# Side-chain swaps in a minibinder against a tubulin/FtsZ GTPase domain

The binder covered one face of a target helix, largely nonpolar with charged residues along its edge, and reached onto a neighbouring strand and a short helical segment. This surface belonged to a Tubulin/FtsZ GTPase domain-containing protein.

Target sequence: MREIVHIQAGQCGNQIGAKFWEVISDEHGIDPTGTYHGDSDLQLDRISVYYNEATGGKYVPRAILVDLEPGTMDSVRSGPFGQIFRPDNFVFGEPLHRGRRAG

Starting binder, 77 residues: SSEMTKKLKELLEKFIKEYREAFKRNGGVYNEEEEKVLKKYIDKMKETVKEDDSSDSAEEFIEWLEDYLEFAVEVLQ

A model of the two together, with the target as the first chain:
Amino acid sequence: MREIVHIQAGQCGNQIGAKFWEVISDEHGIDPTGTYHGDSDLQLDRISVYYNEATGGKYVPRAILVDLEPGTMDSVRSGPFGQIFRPDNFVFGEPLHRGRRAG
Amino acid sequence: SSEMTKKLKELLEKFIKEYREAFKRNGGVYNEEEEKVLKKYIDKMKETVKEDDSSDSAEEFIEWLEDYLEFAVEVLQ
Repeated sequence: MREIVHIQAGQCGNQIGAKFWEVISDEHGIDPTGTYHGDSDLQLDRISVYYNEATGGKYVPRAILVDLEPGTMDSVRSGPFGQIFRPDNFVFGEPLHRGRRAG
Repeated sequence: SSEMTKKLKELLEKFIKEYREAFKRNGGVYNEEEEKVLKKYIDKMKETVKEDDSSDSAEEFIEWLEDYLEFAVEVLQ
């Protein structure tokens, strides 16, 4: 099984990432609260690769959002699927990998 | 810029749609058609960024976008 964590950094990068997870969540039957409404075992198998299952049966994207600019977190969270991201995955500071620039 | 970000979001949405359609036509197997879709949207996004900002910062952001679309392919498969 492949588990993937992706870093979204910078104002534009976080906005692009937010859009990506919006579209993917909708396609996989996951609503803005992180609740899965499908009934396909194949969807659930794919979901476990890209989402963590949290308390209450909520699915949370395997994404870390690095806030390099004021207001980026508010902008992402106010978007259509912004509440799907776990608050602990919002990080102030440099990306985890030193050699990668966050736009 | 907010205009660049808006256009990149639109390109991302179109990329996902075209990629899924190609993937479905090919029975759920990554092949030449899916790779062409990936390269097409990488190029479109590069153009969008370069039109907005030609600095060294823009080049680093373009590298991030390439990595992000490659990640997206893994999610879409």

Binder helix 1 laid L8, L12 and I16 along the target helix, while its E13 and R20 formed salt bridges with target K19 and E27. Helix 3 supplied the aromatic residues F61, W64, Y68 and F71. All structures, and every gain, loss or lack of change, were computed rather than measured. Each variant was compared with its parent, the best design up to that point.

## Y68→L

With Y68→L, the predicted affinity of the binder for the target rose sharply. The helix 3 tyrosine had touched target H6, I16, G17 and F20, whereas leucine kept only H6 and F20. Binder W64 gained target I16, while binder M4 and V75 lost target C12 and F20, respectively. The smaller side chain may have let the helix settle more comfortably. This variant became the parent.

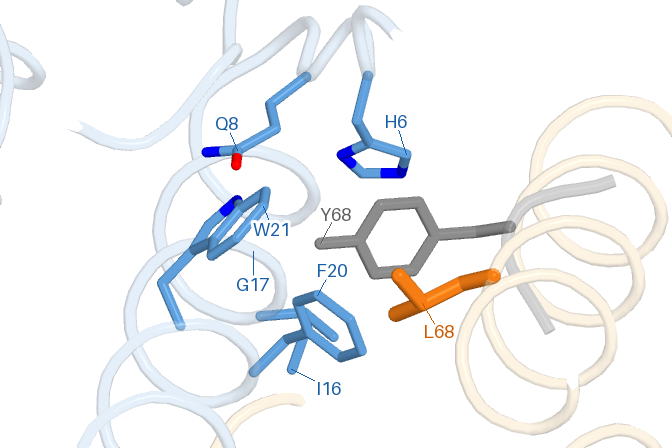
Y68→L, with the old side chain gray, the new one orange and target residues including H6, I16, G17 and F20 blue. In every panel, a dashed line is a polar contact in that particular model; the text goes by what most predictions agree on, which may be fewer bonds.

## L8→F

Upon L8→F, the complex was predicted to form far less readily. L8, in helix 1, had rested against target I16, and the variant had no reliable placement on the target. The rigid ring was perhaps too bulky for that spot, and leucine was retained.

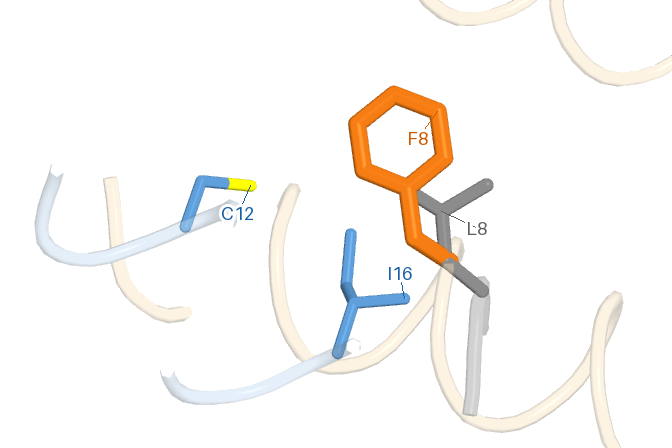
L8→F beside target C12 and I16.

## F71→K

The F71→K variant's computed affinity was lower than the parent's. F71, in helix 3, had nestled among target I4, H6, F20, W21 and Y50, but lysine only grazed I4, V5, H6 and Y50. A flexible, charged side chain probably suited this largely aromatic patch poorly, and the swap was dropped.

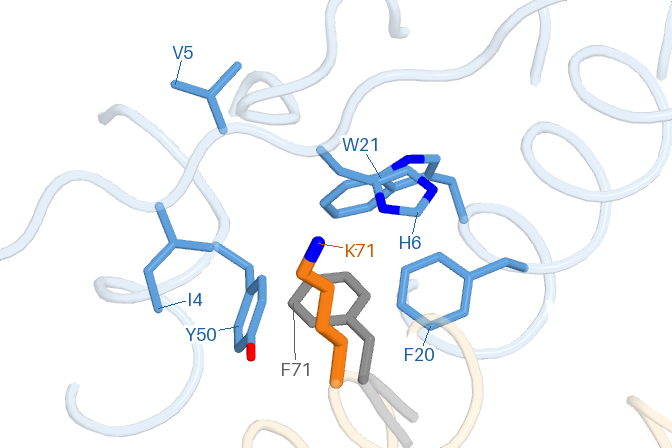
F71→K among target I4, H6, F20, W21 and Y50.

## F71→Y

With F71→Y, predicted affinity fell. Tyrosine met the same target residues as phenylalanine, so the contacts did not explain the loss. Burying its hydroxyl may have carried a cost, which would fit the lysine result. The parent was unchanged.

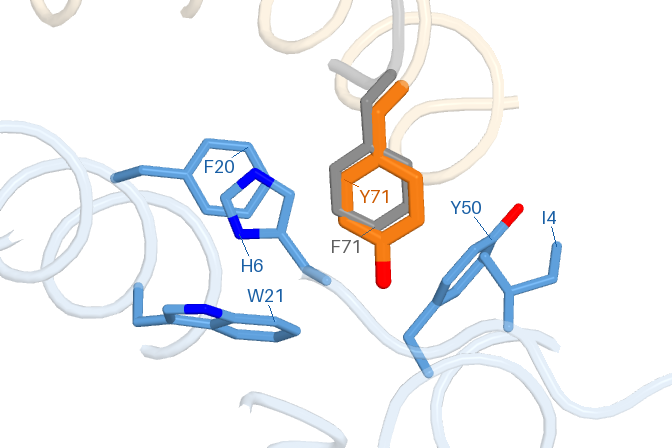
F71→Y with target I4, H6, F20, W21 and Y50.

## L68→W

Upon L68→W, the modelled complex formed much less readily. Leucine had lain against target H6 and F20, while the tryptophan variant lacked a dependable bound structure and was discarded. Both aromatic residues had fared much worse than leucine here, suggesting limited room.

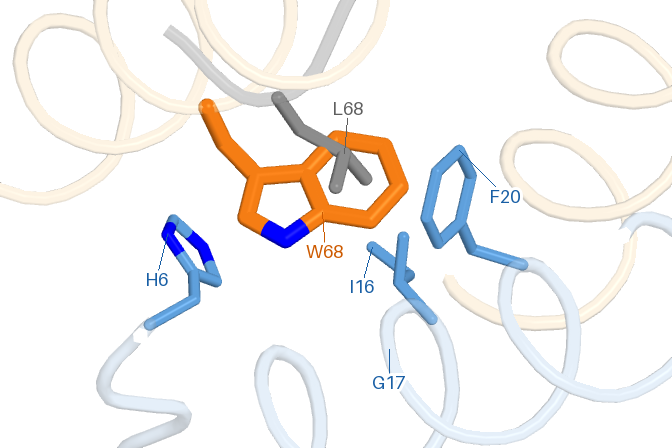
L68→W near target H6, I16, G17 and F20.

## L65→I and Q77→W

The variant carrying L65→I and Q77→W had a far lower predicted affinity than the parent and was set aside. L65, in helix 3, had brushed target I16, and the terminal Q77 had made a backbone hydrogen bond with target R46. The new contacts were uncertain, and neither swap could be blamed individually.

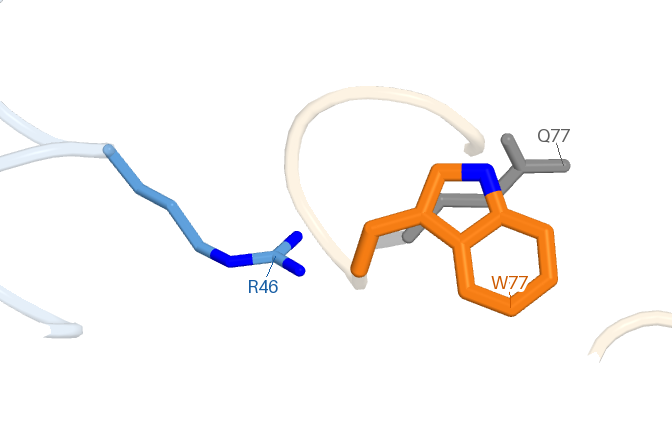
Q77→W beside target R46.

## E74→F

With E74→F, computed affinity dropped steeply. E74, late in helix 3, had formed a backbone hydrogen bond with target Y50, and the variant could not be placed reliably. A backbone bond does not itself require glutamate, so that contact left the loss unexplained. Glutamate stayed.

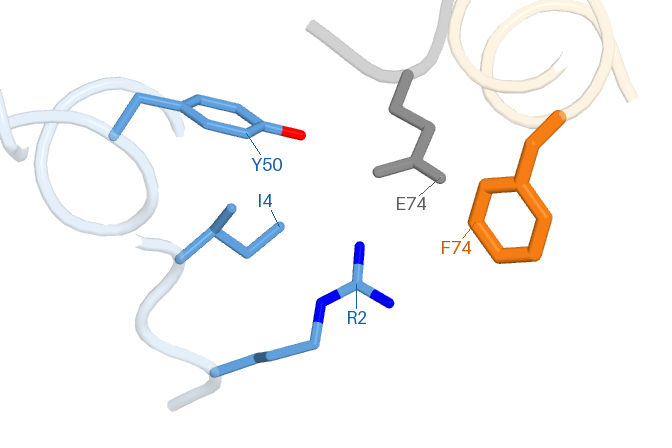
E74→F laid onto the parent's pose, with target R2, I4 and Y50.

## L8→Q, R20→K, F61→W and L65→F

Upon L8→Q, R20→K, F61→W and L65→F, the complex was expected to form far less readily, and no trustworthy arrangement emerged. The swaps put a polar group by target I16, shortened the salt-bridge partner of target E27, and enlarged side chains facing target C12 and I16. Any could have contributed, and none was kept.

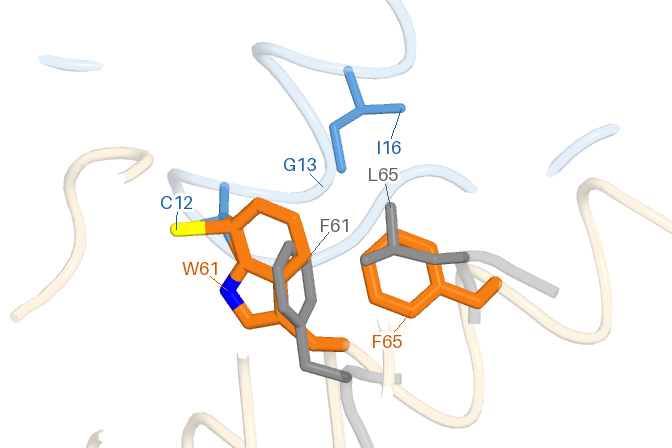
F61→W and L65→F near target C12, G13 and I16.

## D52→N, D53→M, E63→K and V75→L

The variant combining D52→N, D53→M, E63→K and V75→L had about the same predicted affinity as the parent, which stayed in place. The first three positions made no lasting target contact before or after. In helix 3, L75 kept valine's contacts with target I24 and Y50, added F20, and made its backbone hydrogen bond with H28 instead of R46. Binder E74 gained a hydrogen bond to target Y50. These gains were either unimportant or offset by the other swaps.

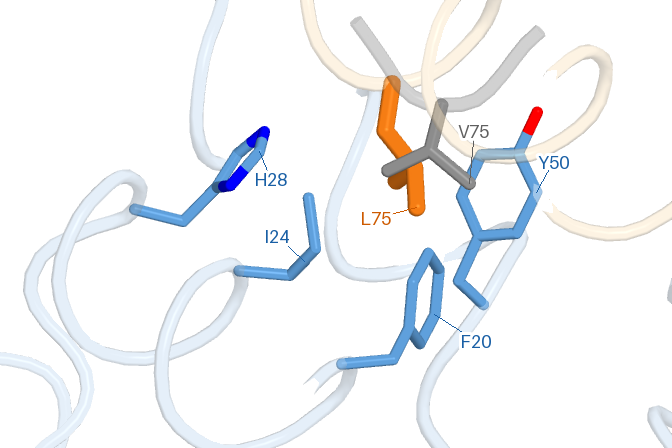
V75→L among target F20, I24, H28 and Y50.

## K9→Y and A72→M

With K9→Y and A72→M, modelled affinity fell greatly. K9, in helix 1, had lain along target Q15 and K19, and A72, in helix 3, against target F20. Either larger side chain might have crowded the interface, but there was no credible bound structure to check. Both were dropped.

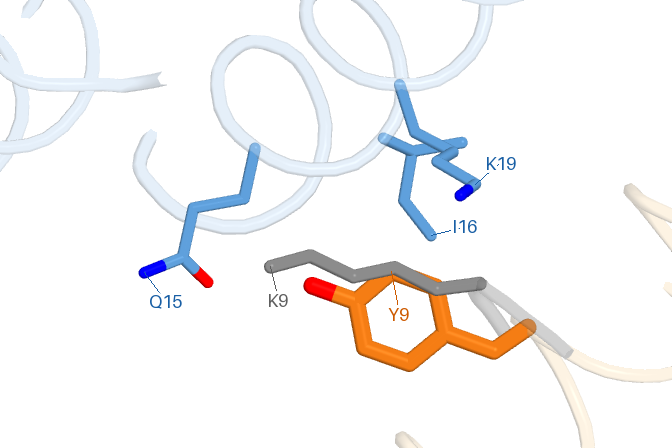
K9→Y beside target Q15, I16 and K19.

## S57→E and F71→L

Upon S57→E and F71→L, the complex was predicted to form more readily. Position 57, early in helix 3, had no persistent target contact with either residue. L71 held target H6, F20 and Y50 but gave up I4 and W21. A compact nonpolar side chain may have fitted better, or glutamate may have steadied the helix. Their effects were not separated, and both entered the new parent.

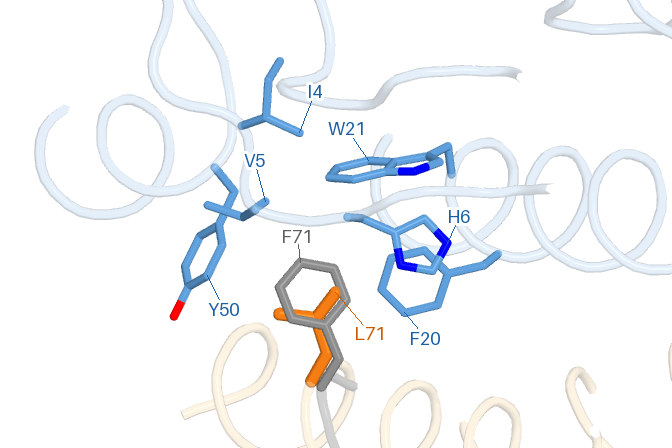
F71→L among target I4, H6, F20, W21 and Y50.

## Q77→G

The Q77→G variant's computed affinity was far below the parent's. Q77 had only skimmed target R46 in this parent, too light a contact to explain the loss, and the variant's position on the target was unresolved. Glycine might have frayed the end of helix 3. Glutamine was retained.

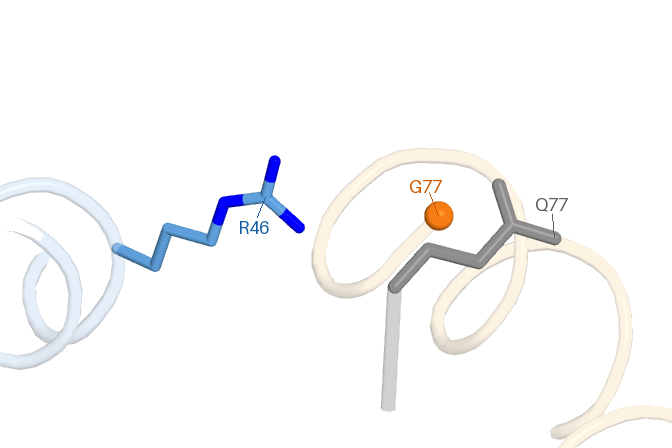
Q77→G next to target R46.

## K39→E, K50→R, F61→M and V75→L

With K39→E, K50→R, F61→M and V75→L, predicted affinity rose. Positions 39 and 50, in helix 2, made no stable target contact, and M61 touched target C12 as phenylalanine had. L75 again added target F20 to its contacts with I24 and Y50, and binder E74 again gained a hydrogen bond to target Y50. Since V75→L had also appeared in a neutral combination, it could not take sole credit. All four swaps were carried forward.

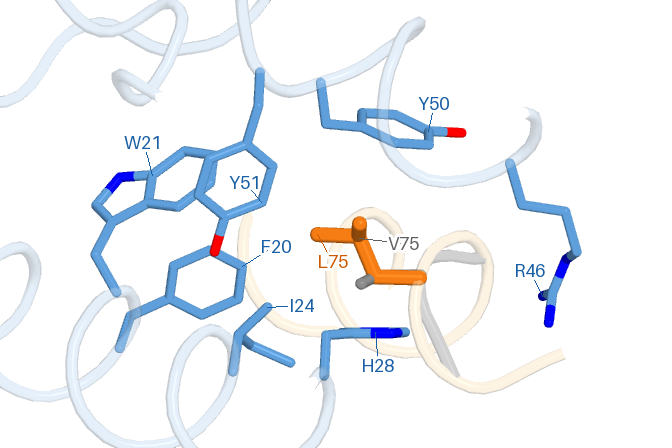
V75→L with surrounding target residues, including F20, I24, H28 and Y50.

## E60→I

Upon E60→I, the modelled complex formed less readily. Neither residue at this helix 3 position touched the target consistently, and binder K9 gained target Q15, so the contacts offered no explanation. Glutamate, which was kept, may have provided long-range attraction to target R100 and R101.

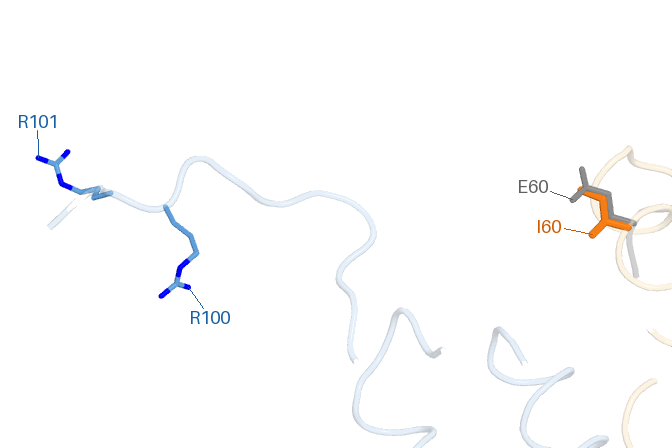
E60→I with target R100 and R101.

## E13→Q and E60→Y

The variant with E13→Q and E60→Y had a lower predicted affinity than the parent and was not adopted. In helix 1, neutral Q13 lost the salt bridge to target K19 and merely brushed K19 and V23. Position 60 still lacked a regular partner. The lost bridge was a plausible cause, although replacing E60 alone had also been unfavorable.

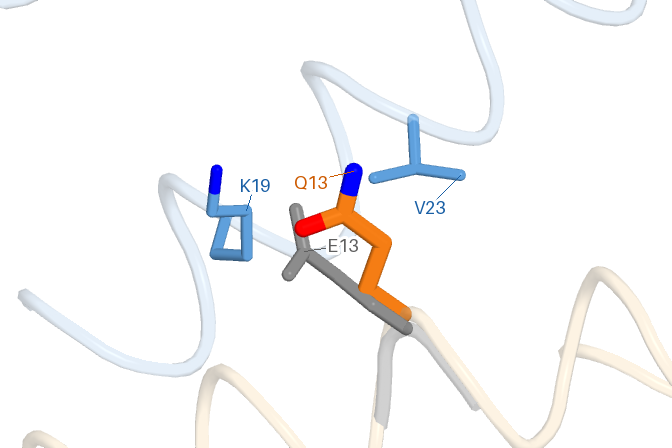
E13→Q beside target K19 and V23.

## L76→Q

With L76→Q, computed affinity fell sharply. L76, at the end of helix 3, had pressed against target I24, whereas glutamine made only glancing contact with I24 and E27. Binder K9 gained target Q15 without making up the loss. A nonpolar cover over target I24 appeared to matter, and leucine stayed.

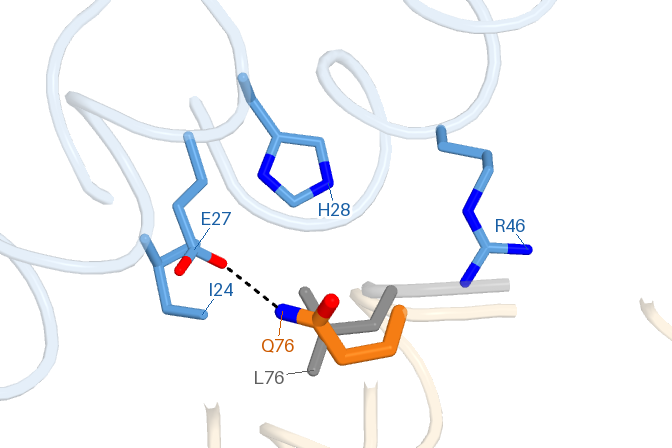
L76→Q near target I24, E27, H28 and R46.

## E74→G

Upon E74→G, the complex was expected to form much less readily. The hydrogen bond to target Y50 gave way to a backbone bond with target R46, and binder R20 lost its packing against target E27. Glycine probably also weakened the helix. As with phenylalanine, the result pointed to a role for the glutamate side chain, which was retained.

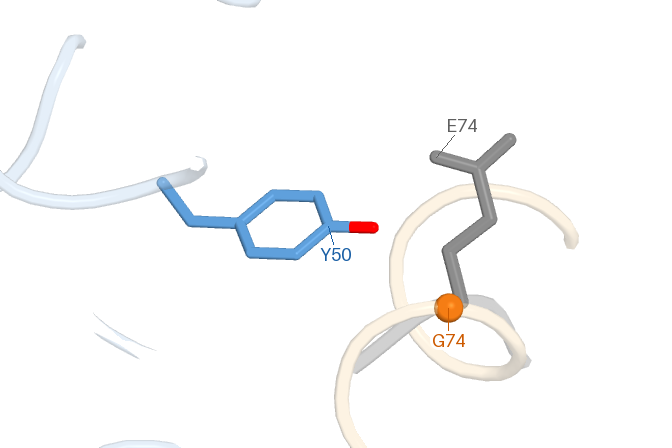
E74→G beside target Y50.

## K9→D, E57→D, E60→Q and M61→E

The variant bearing K9→D, E57→D, E60→Q and M61→E had a much lower predicted affinity than the parent, with no reliable bound arrangement. K9 had leaned on target I16 and K19, and M61 on target C12, while E57 and E60 had no steady partners. Carboxylates at packing positions, or aspartate's low helix propensity, could have been responsible. None of the swaps was kept.

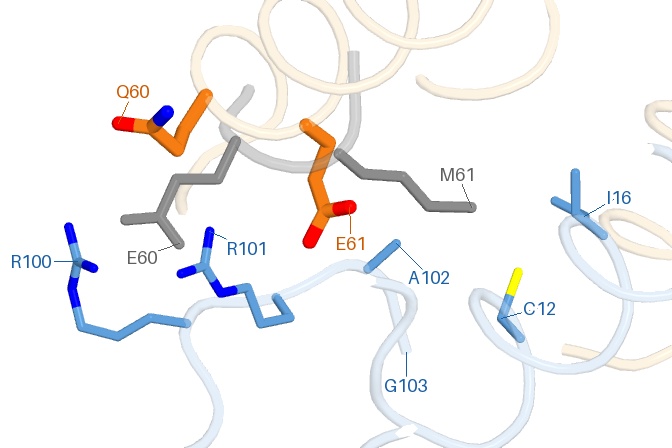
M61→E and E60→Q laid onto the parent's pose, with target residues including C12, I16, R100 and R101.

## The final design and the target's preferences

The best design carried K39→E, K50→R, S57→E, F61→M, Y68→L, F71→L and V75→L. Its interface was modelled with confidence, and its predicted affinity was far above that of the starting binder.

Final sequence: SSEMTKKLKELLEKFIKEYREAFKRNGGVYNEEEEKVLEKYIDKMKETVREDDSSDEAEEMIEWLEDLLELAVELLQ

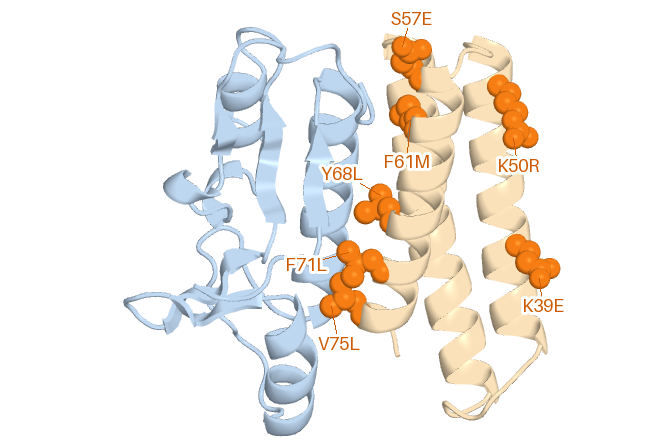
The final complex, with the target pale blue, the binder pale orange and side chains that differ from the start as orange spheres.

The predictions favored a compact aliphatic surface on binder helix 3, with L68, L71, A72 and L75 around target F20, and L75 and L76 against target I24. Of the retained swaps, only Y68→L was shown to help on its own. Binder W64, never varied, spanned target H6, Q8, G13 and I16 and hydrogen-bonded to the backbone of target I7. Binder L8 and L65 also covered target I16, and M61 met target C12.

At the edges, the favored design paired binder E13, R20 and E74 with target K19, E27 and Y50, respectively, and kept binder E60 and Q77. The predictions argued against aromatic bulk at binder positions 8, 68 and 74, polar groups at 71 and 76, and glycine at 74 or 77.